Mutational analysis of a minibinder against DNA polymerase III subunit chi

The target is the chi subunit of DNA polymerase III, the enzyme that replicates bacterial chromosomes. The modelled site spans helices, strands and loops, and mixes hydrophobic patches with many basic side chains.

Target sequence: MTEVAFHFNAPDKLAYVCRLARKALRHRTQLVVLGSPPLLKALSPRLWSVSPTDFLAHAGEGDGADIMAFSPVVLLERLDGAPHHDMLVNLGGEVPEGFERFARVVEVVSATDEEDRHLARQRWKHYAAQGISIKRHDLVLKE

Starting binder, 81 residues: QNVDTSKLSPENLILFYAIIINMLIVELYGGEEENDPEWKAMMNAEEDKDAHLSYDERIRRARAAGDHSFARFLLEDMAAQ

Computed backbone of the complex, before any changes:
Amino acid sequence: MTEVAFHFNAPDKLAYVCRLARKALRHRTQLVVLGSPPLLKALSPRLWSVSPTDFLAHAGEGDGADIMAFSPVVLLERLDGAPHHDMLVNLGGEVPEGFERFARVVEVVSATDEEDRHLARQRWKHYAAQGISIKRHDLVLKE
Amino acid sequence: QNVDTSKLSPENLILFYAIIINMLIVELYGGEEENDPEWKAMMNAEEDKDAHLSYDERIRRARAAGDHSFARFLLEDMAAQ
Repeated sequence: MTEVAFHFNAPDKLAYVCRLARKALRHRTQLVVLGSPPLLKALSPRLWSVSPTDFLAHAGEGDGADIMAFSPVVLLERLDGAPHHDMLVNLGGEVPEGFERFARVVEVVSATDEEDRHLARQRWKHYAAQGISIKRHDLVLKE
Repeated sequence: QNVDTSKLSPENLILFYAIIINMLIVELYGGEEENDPEWKAMMNAEEDKDAHLSYDERIRRARAAGDHSFARFLLEDMAAQ
């Protein structure tokens, strides 16, 4: 069913999301990023300037439905109206309502933020209690 | 993917073309898909077979397997009590 993977020990969560989005685009995987308004406002400029020579175009809450459906990368505060369900990246602290519609859920966990790590362990327990198969990807030895 | 560009705001028209550029770049770099070990590692993450066990047992098994980074991650939950 839905696959849940914890990508943990990210030194910079937003940088990791940019790297993941870049890879997803290159591999033709459509991506929804879920997060709070402050997190998405911090993420968007980093996507536009993912490298000195590259950008990752993305649509969000303020864009029309046609452009959102056209965009491979979509930033949302809520999963209502998500235009595609290939992959969800959760930057929030809670298990996202509606995650079951997605083929893959990626839970990104900070290497250093103690509260973020605590909340991630709570989400891990929640998924395990639902009998969901959980995968893990340790970022500590990766650059 | 047919988007009626005549109905887009100037900002959304710019976004539309930015998305097209991203898609064209993917077509130009299609060969990288076949030799991308980082993407494979991201998508073929290791199953957590022990998720149903107690934290003590999960830590013990992680240490026995040499997975000290994961063992430390689990231990933080216990130390926070």

Binder helix 1 lies against target F55, I67 and F70, and helix 2 against target K23 and H27. The following loop runs along target I134 to H137, and helix 4 meets target F8, R121 and W124. All structures and effects described here are computed, and none has been confirmed by experiment. Each variant is built on the current lead, initially the starting binder, and compared with it. Mutations always refer to the binder.

1. Under F16Y and E46P, the interface is predicted to become stronger. In helix 1, tyrosine rests on target I67 and F70 as phenylalanine does. The loop proline keeps the main-chain hydrogen bond to target R136 and may stiffen this segment, but the unchanged contacts do not show which mutation helps. Both are carried forward.

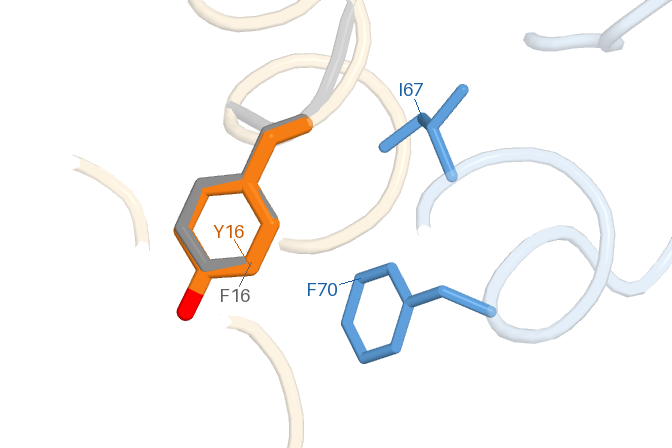
F16Y beside target I67 and F70, with the old side chain in gray, the new one in orange and target residues in blue. Here and below, any dashes link polar atoms that lie close in one sampled model; the text goes by what most predictions agree on, which may be fewer bonds.

2. The predicted outcome of N22D and D77T is a loss of engagement. In helix 1, N22 hydrogen-bonds to the backbone of target F55 and A57, whereas aspartate, lacking the amide donor, keeps only the A57 bond. In helix 4, T77 replaces a salt bridge to target R121 with a hydrogen bond. Either change could be responsible.

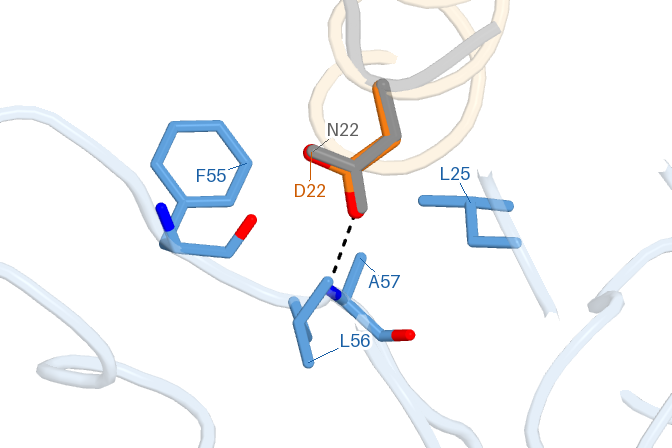
N22D with target L25, F55, L56 and A57.

3. The binder with M43Q and P46N is expected to underperform the current lead. In helix 2, glutamine hydrogen-bonds to target R104 but gives up methionine's packing against target M87 and R104. N46 retains the main-chain bond to target R136. Lost nonpolar contact or a more flexible loop may account for the decline.

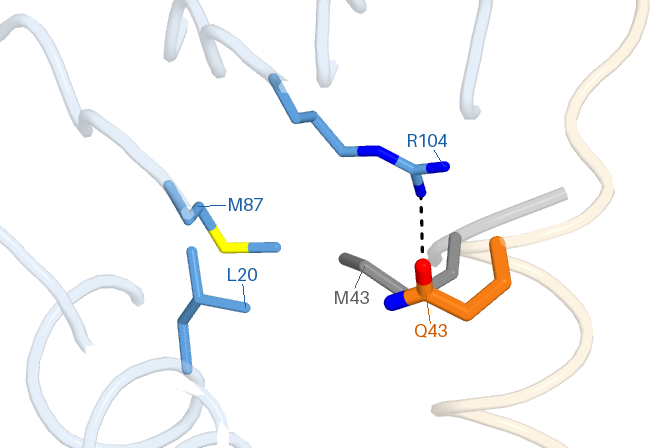
M43Q with target L20, M87 and R104.

4. The variant carrying M42E, E47D and A51K is flagged by prediction as probably far looser than the current lead. In helix 2, E42 loses methionine's contact with target Y16 and its backbone bond to target H7. In the loop, D47 trades packing on target K135 for hydrogen bonds to target S133 and I134, and K51 gains one to the backbone of target I132. A charge at a packing position is a plausible cost, though it is not tested alone.

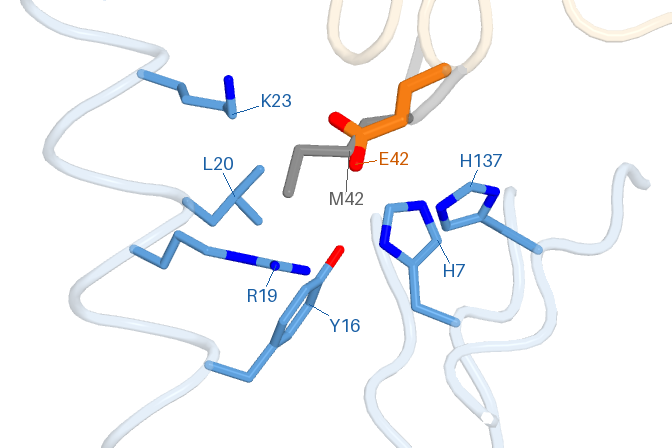
M42E with target H7, Y16, K23 and H137.

5. M43F gives essentially no change in predicted binding. Phenylalanine preserves the packing against target M87 and R104, while the backbone hydrogen bond moves from target R104 to K135. The position appears to accept either large hydrophobic residue, and the current lead keeps methionine.

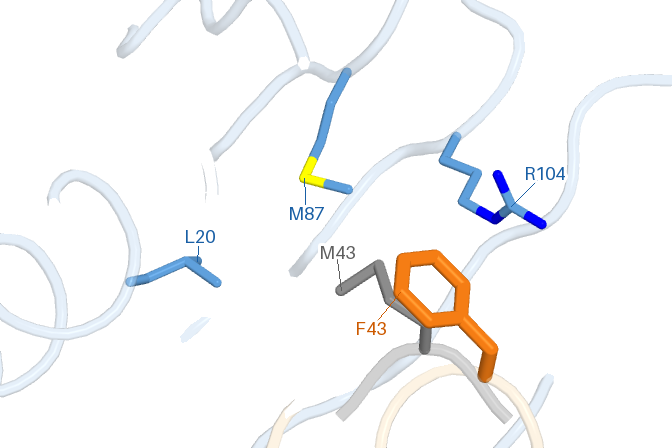
M43F with target L20, M87 and R104.

6. Computed affinity after Y16L, G31E and S69A is reduced. L16 touches target F70 but no longer I67, and nearby binder N12 loses hydrogen bonds to target D63 and G64. In helix 4, A69 drops serine's bonds to target N9 and D138. Position 31 in helix 1 makes no lasting contact in either form. This variant cannot separate the three effects.

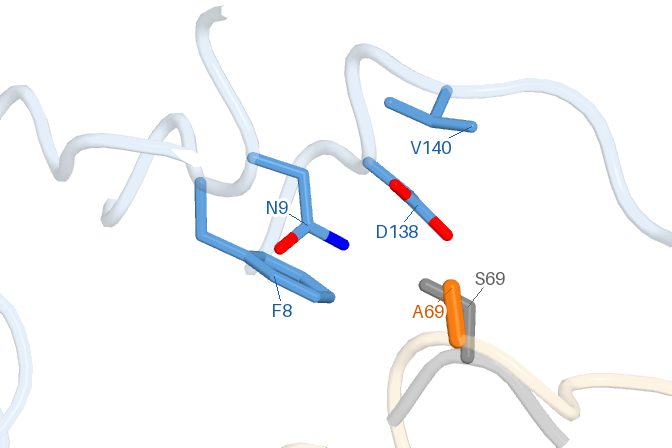
S69A with target F8, N9, D138 and V140.

7. Under D67M, the modelled interface becomes stronger. The loop aspartate forms a salt bridge with target R136 but also sits close to the acidic target D138. Methionine instead lies against target R136, so relief of charge repulsion, with added packing, probably outweighs the lost bridge. D67M joins the current lead.

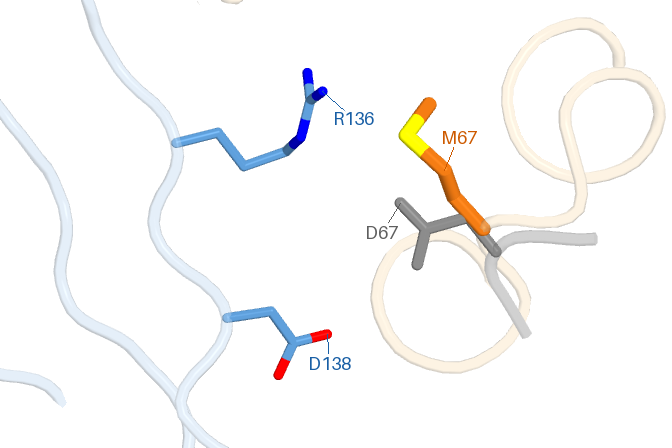
D67M with target R136 and D138.

8. For I19V, Y55L and L74Y, the computed outcome is weaker engagement. In helix 1, the shorter V19 exchanges target I67 for P72, and binder M23 loses target F70. In helix 3, L55 no longer reaches target R121. Y74 in helix 4 adds packing on target R121 and W124, yet the added contact does not rescue the combination.

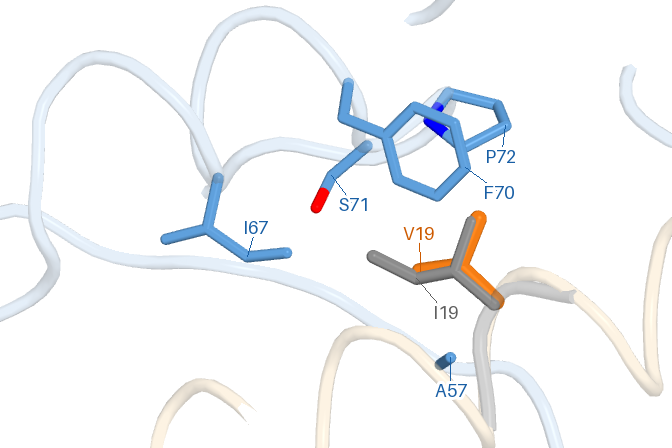
I19V with target I67, F70, S71 and P72.

9. The binder with S69G is predicted to roughly match the current lead. Serine's hydrogen bonds to target N9 and D138 give way to a bond from the glycine backbone to D138, suggesting that the hydroxyl is dispensable. The variant is not adopted.

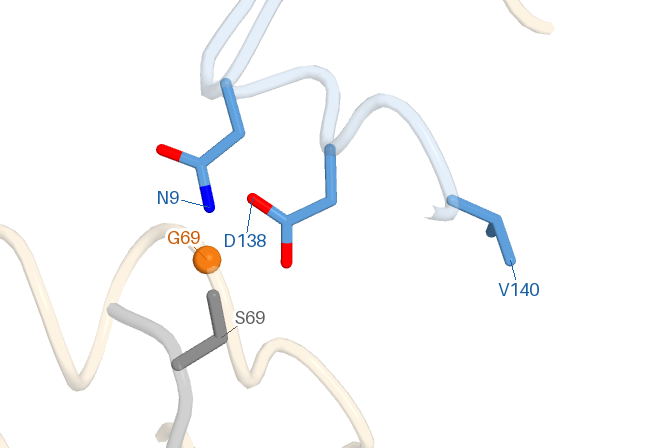
S69G with target N9, D138 and V140.

10. R58S is flagged as probably far looser than the current lead in the model. Arginine in helix 3 only grazes target W124, whereas serine contacts it and hydrogen-bonds to target R136. However, binder A45 loses target H137, P46 loses its main-chain bond to target R136, and D48 loses its bond to target W124. R58 may therefore help indirectly, by holding that loop in position.

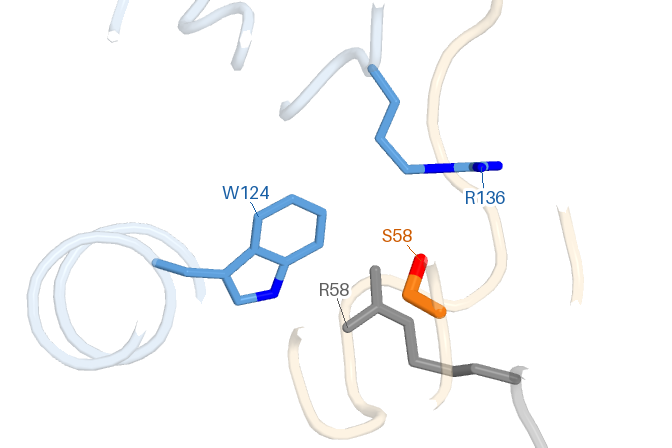
R58S with target W124 and R136, the old binder superimposed on the new pose.

11. F73Y yields a worse predicted binder. In helix 4, phenylalanine sits among target F8, R117, R121 and W124, of which tyrosine keeps only F8 and R121. The added hydroxyl probably fits poorly in this space and displaces the ring.

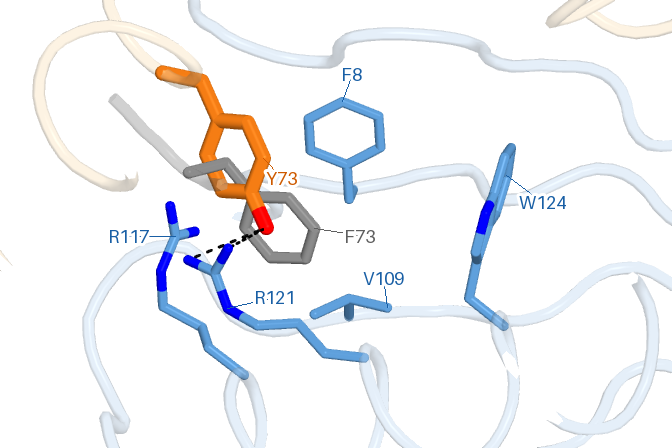
F73Y with target F8, V109, R117, R121 and W124.

12. Expected affinity after F70L and F73V is greatly reduced. Both helix 4 rings normally contact target F8 and W124. L70 retains only target R136, and V73 scarcely reaches the target. The smaller side chains seem unable to cover this aromatic patch, although their separate shares of the loss are unknown.

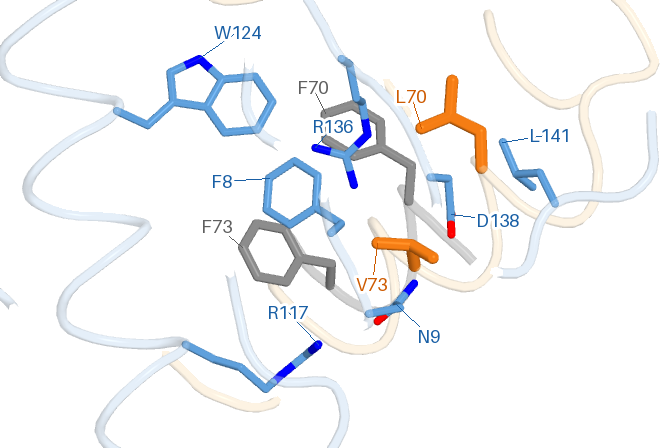
F70L and F73V with target F8, R117, W124 and R136.

13. Under W39T and A45Q, the interface is predicted to become much weaker. Tryptophan in helix 2 spans target K23, A24, H27 and T29, while threonine reaches only H27, and binder D36 also loses its hold on that histidine. Q45 in the loop adds contacts with target H7 and K135. Losing the broad ring is a likely cause, but Q45 may contribute.

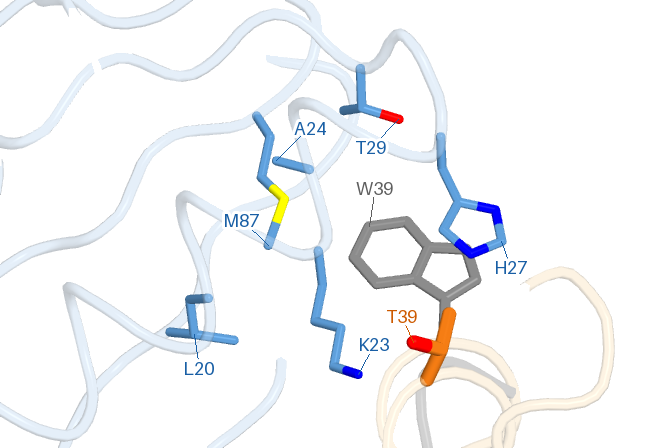
W39T with target K23, A24, H27 and T29.

14. The modelled outcome of Y16L alone is a loss of engagement. Leucine here still touches target I67 and F70, but binder N12 again loses its hydrogen bonds to target D63 and G64. The larger aromatic residue may seat this end of helix 1 more favorably. This mutation could also explain the decline in variant 6.

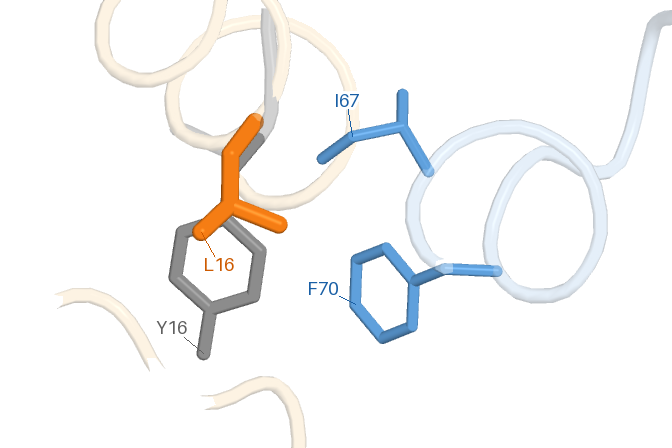
Y16L with target I67 and F70.

15. M23V brings no appreciable change in computed binding. Valine in helix 1 gives up most of methionine's contact with target F70 and P72, while binder I19 picks up target P72, perhaps compensating. The current lead keeps M23.

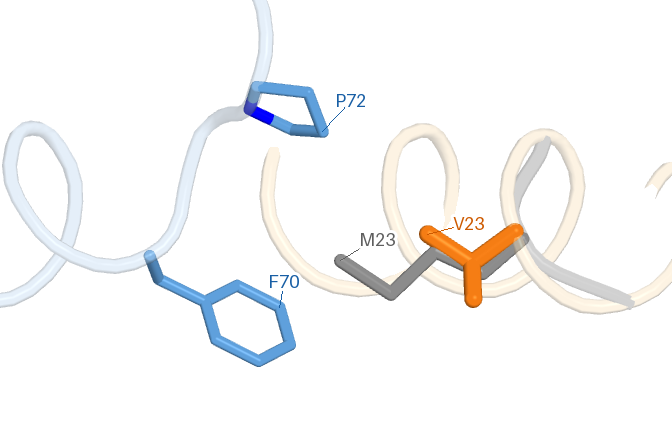
M23V with target F70 and P72.

16. Predicted affinity after W39F, A45G and S69G is improved. F39 loses target T29 but, unlike threonine, still covers target K23, A24 and H27. G45 gives up contact with target H137, which binder A41 and M42 now engage, and G69 bonds to target D138 through its backbone. Because S69G alone is neutral, the gain presumably involves W39F, A45G or the combination. All three are carried forward.

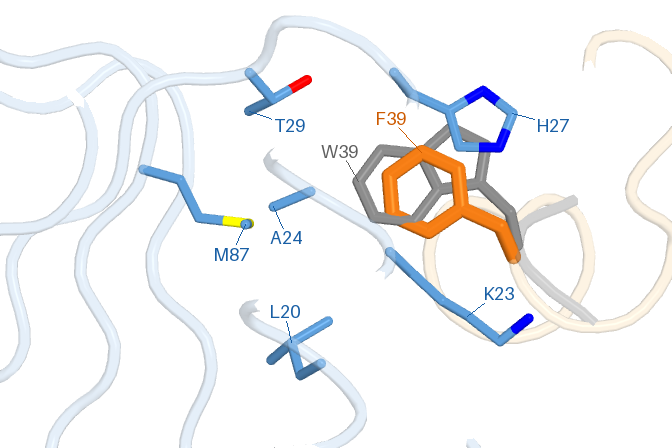
W39F with target K23, A24, H27 and T29.

Variant 16 is the best design overall, differing from the start by F16Y, W39F, A45G, E46P, D67M and S69G. It is predicted to bind far better than the starting binder, and its interface is modelled with confidence.

Final sequence: QNVDTSKLSPENLILYYAIIINMLIVELYGGEEENDPEFKAMMNGPEDKDAHLSYDERIRRARAAGMHGFARFLLEDMAAQ

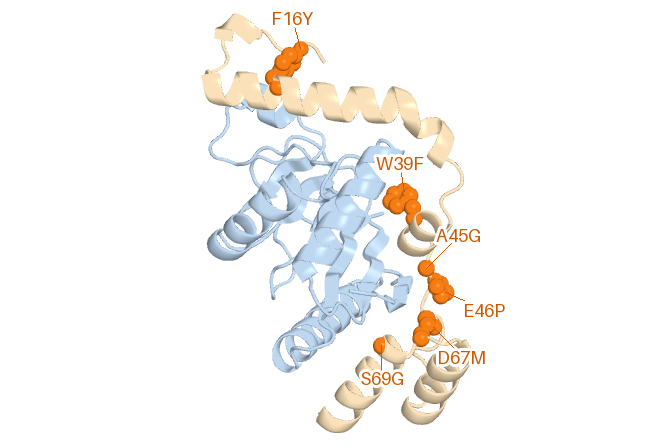
The final complex, with the target in pale blue, the binder in pale orange and side chains that differ from the start as orange spheres.

The predictions favor a binder that places aromatic rings on three parts of the site: Y16 against target I67 and F70, a ring at position 39 across target K23, A24 and H27, and binder F70 and F73 against target F8 and W124. Single mutations support tyrosine over leucine at 16 and phenylalanine over tyrosine at 73. They also favor methionine over aspartate at 67, retention of R58, and either methionine or phenylalanine at 43. Support for binder I19, N22, M42, P46, F70, D77 and the ring at 39 comes only from combined mutations and is less certain. Binder positions 23 and 69 tolerate valine and glycine, respectively.

The predictions disfavor replacing the aromatic anchors with smaller nonaromatic residues, placing an acidic side chain beside target D138, and disturbing the loop's main-chain pairing with target R136. They also argue against treating a residue such as binder R58 as expendable merely because it makes little direct contact.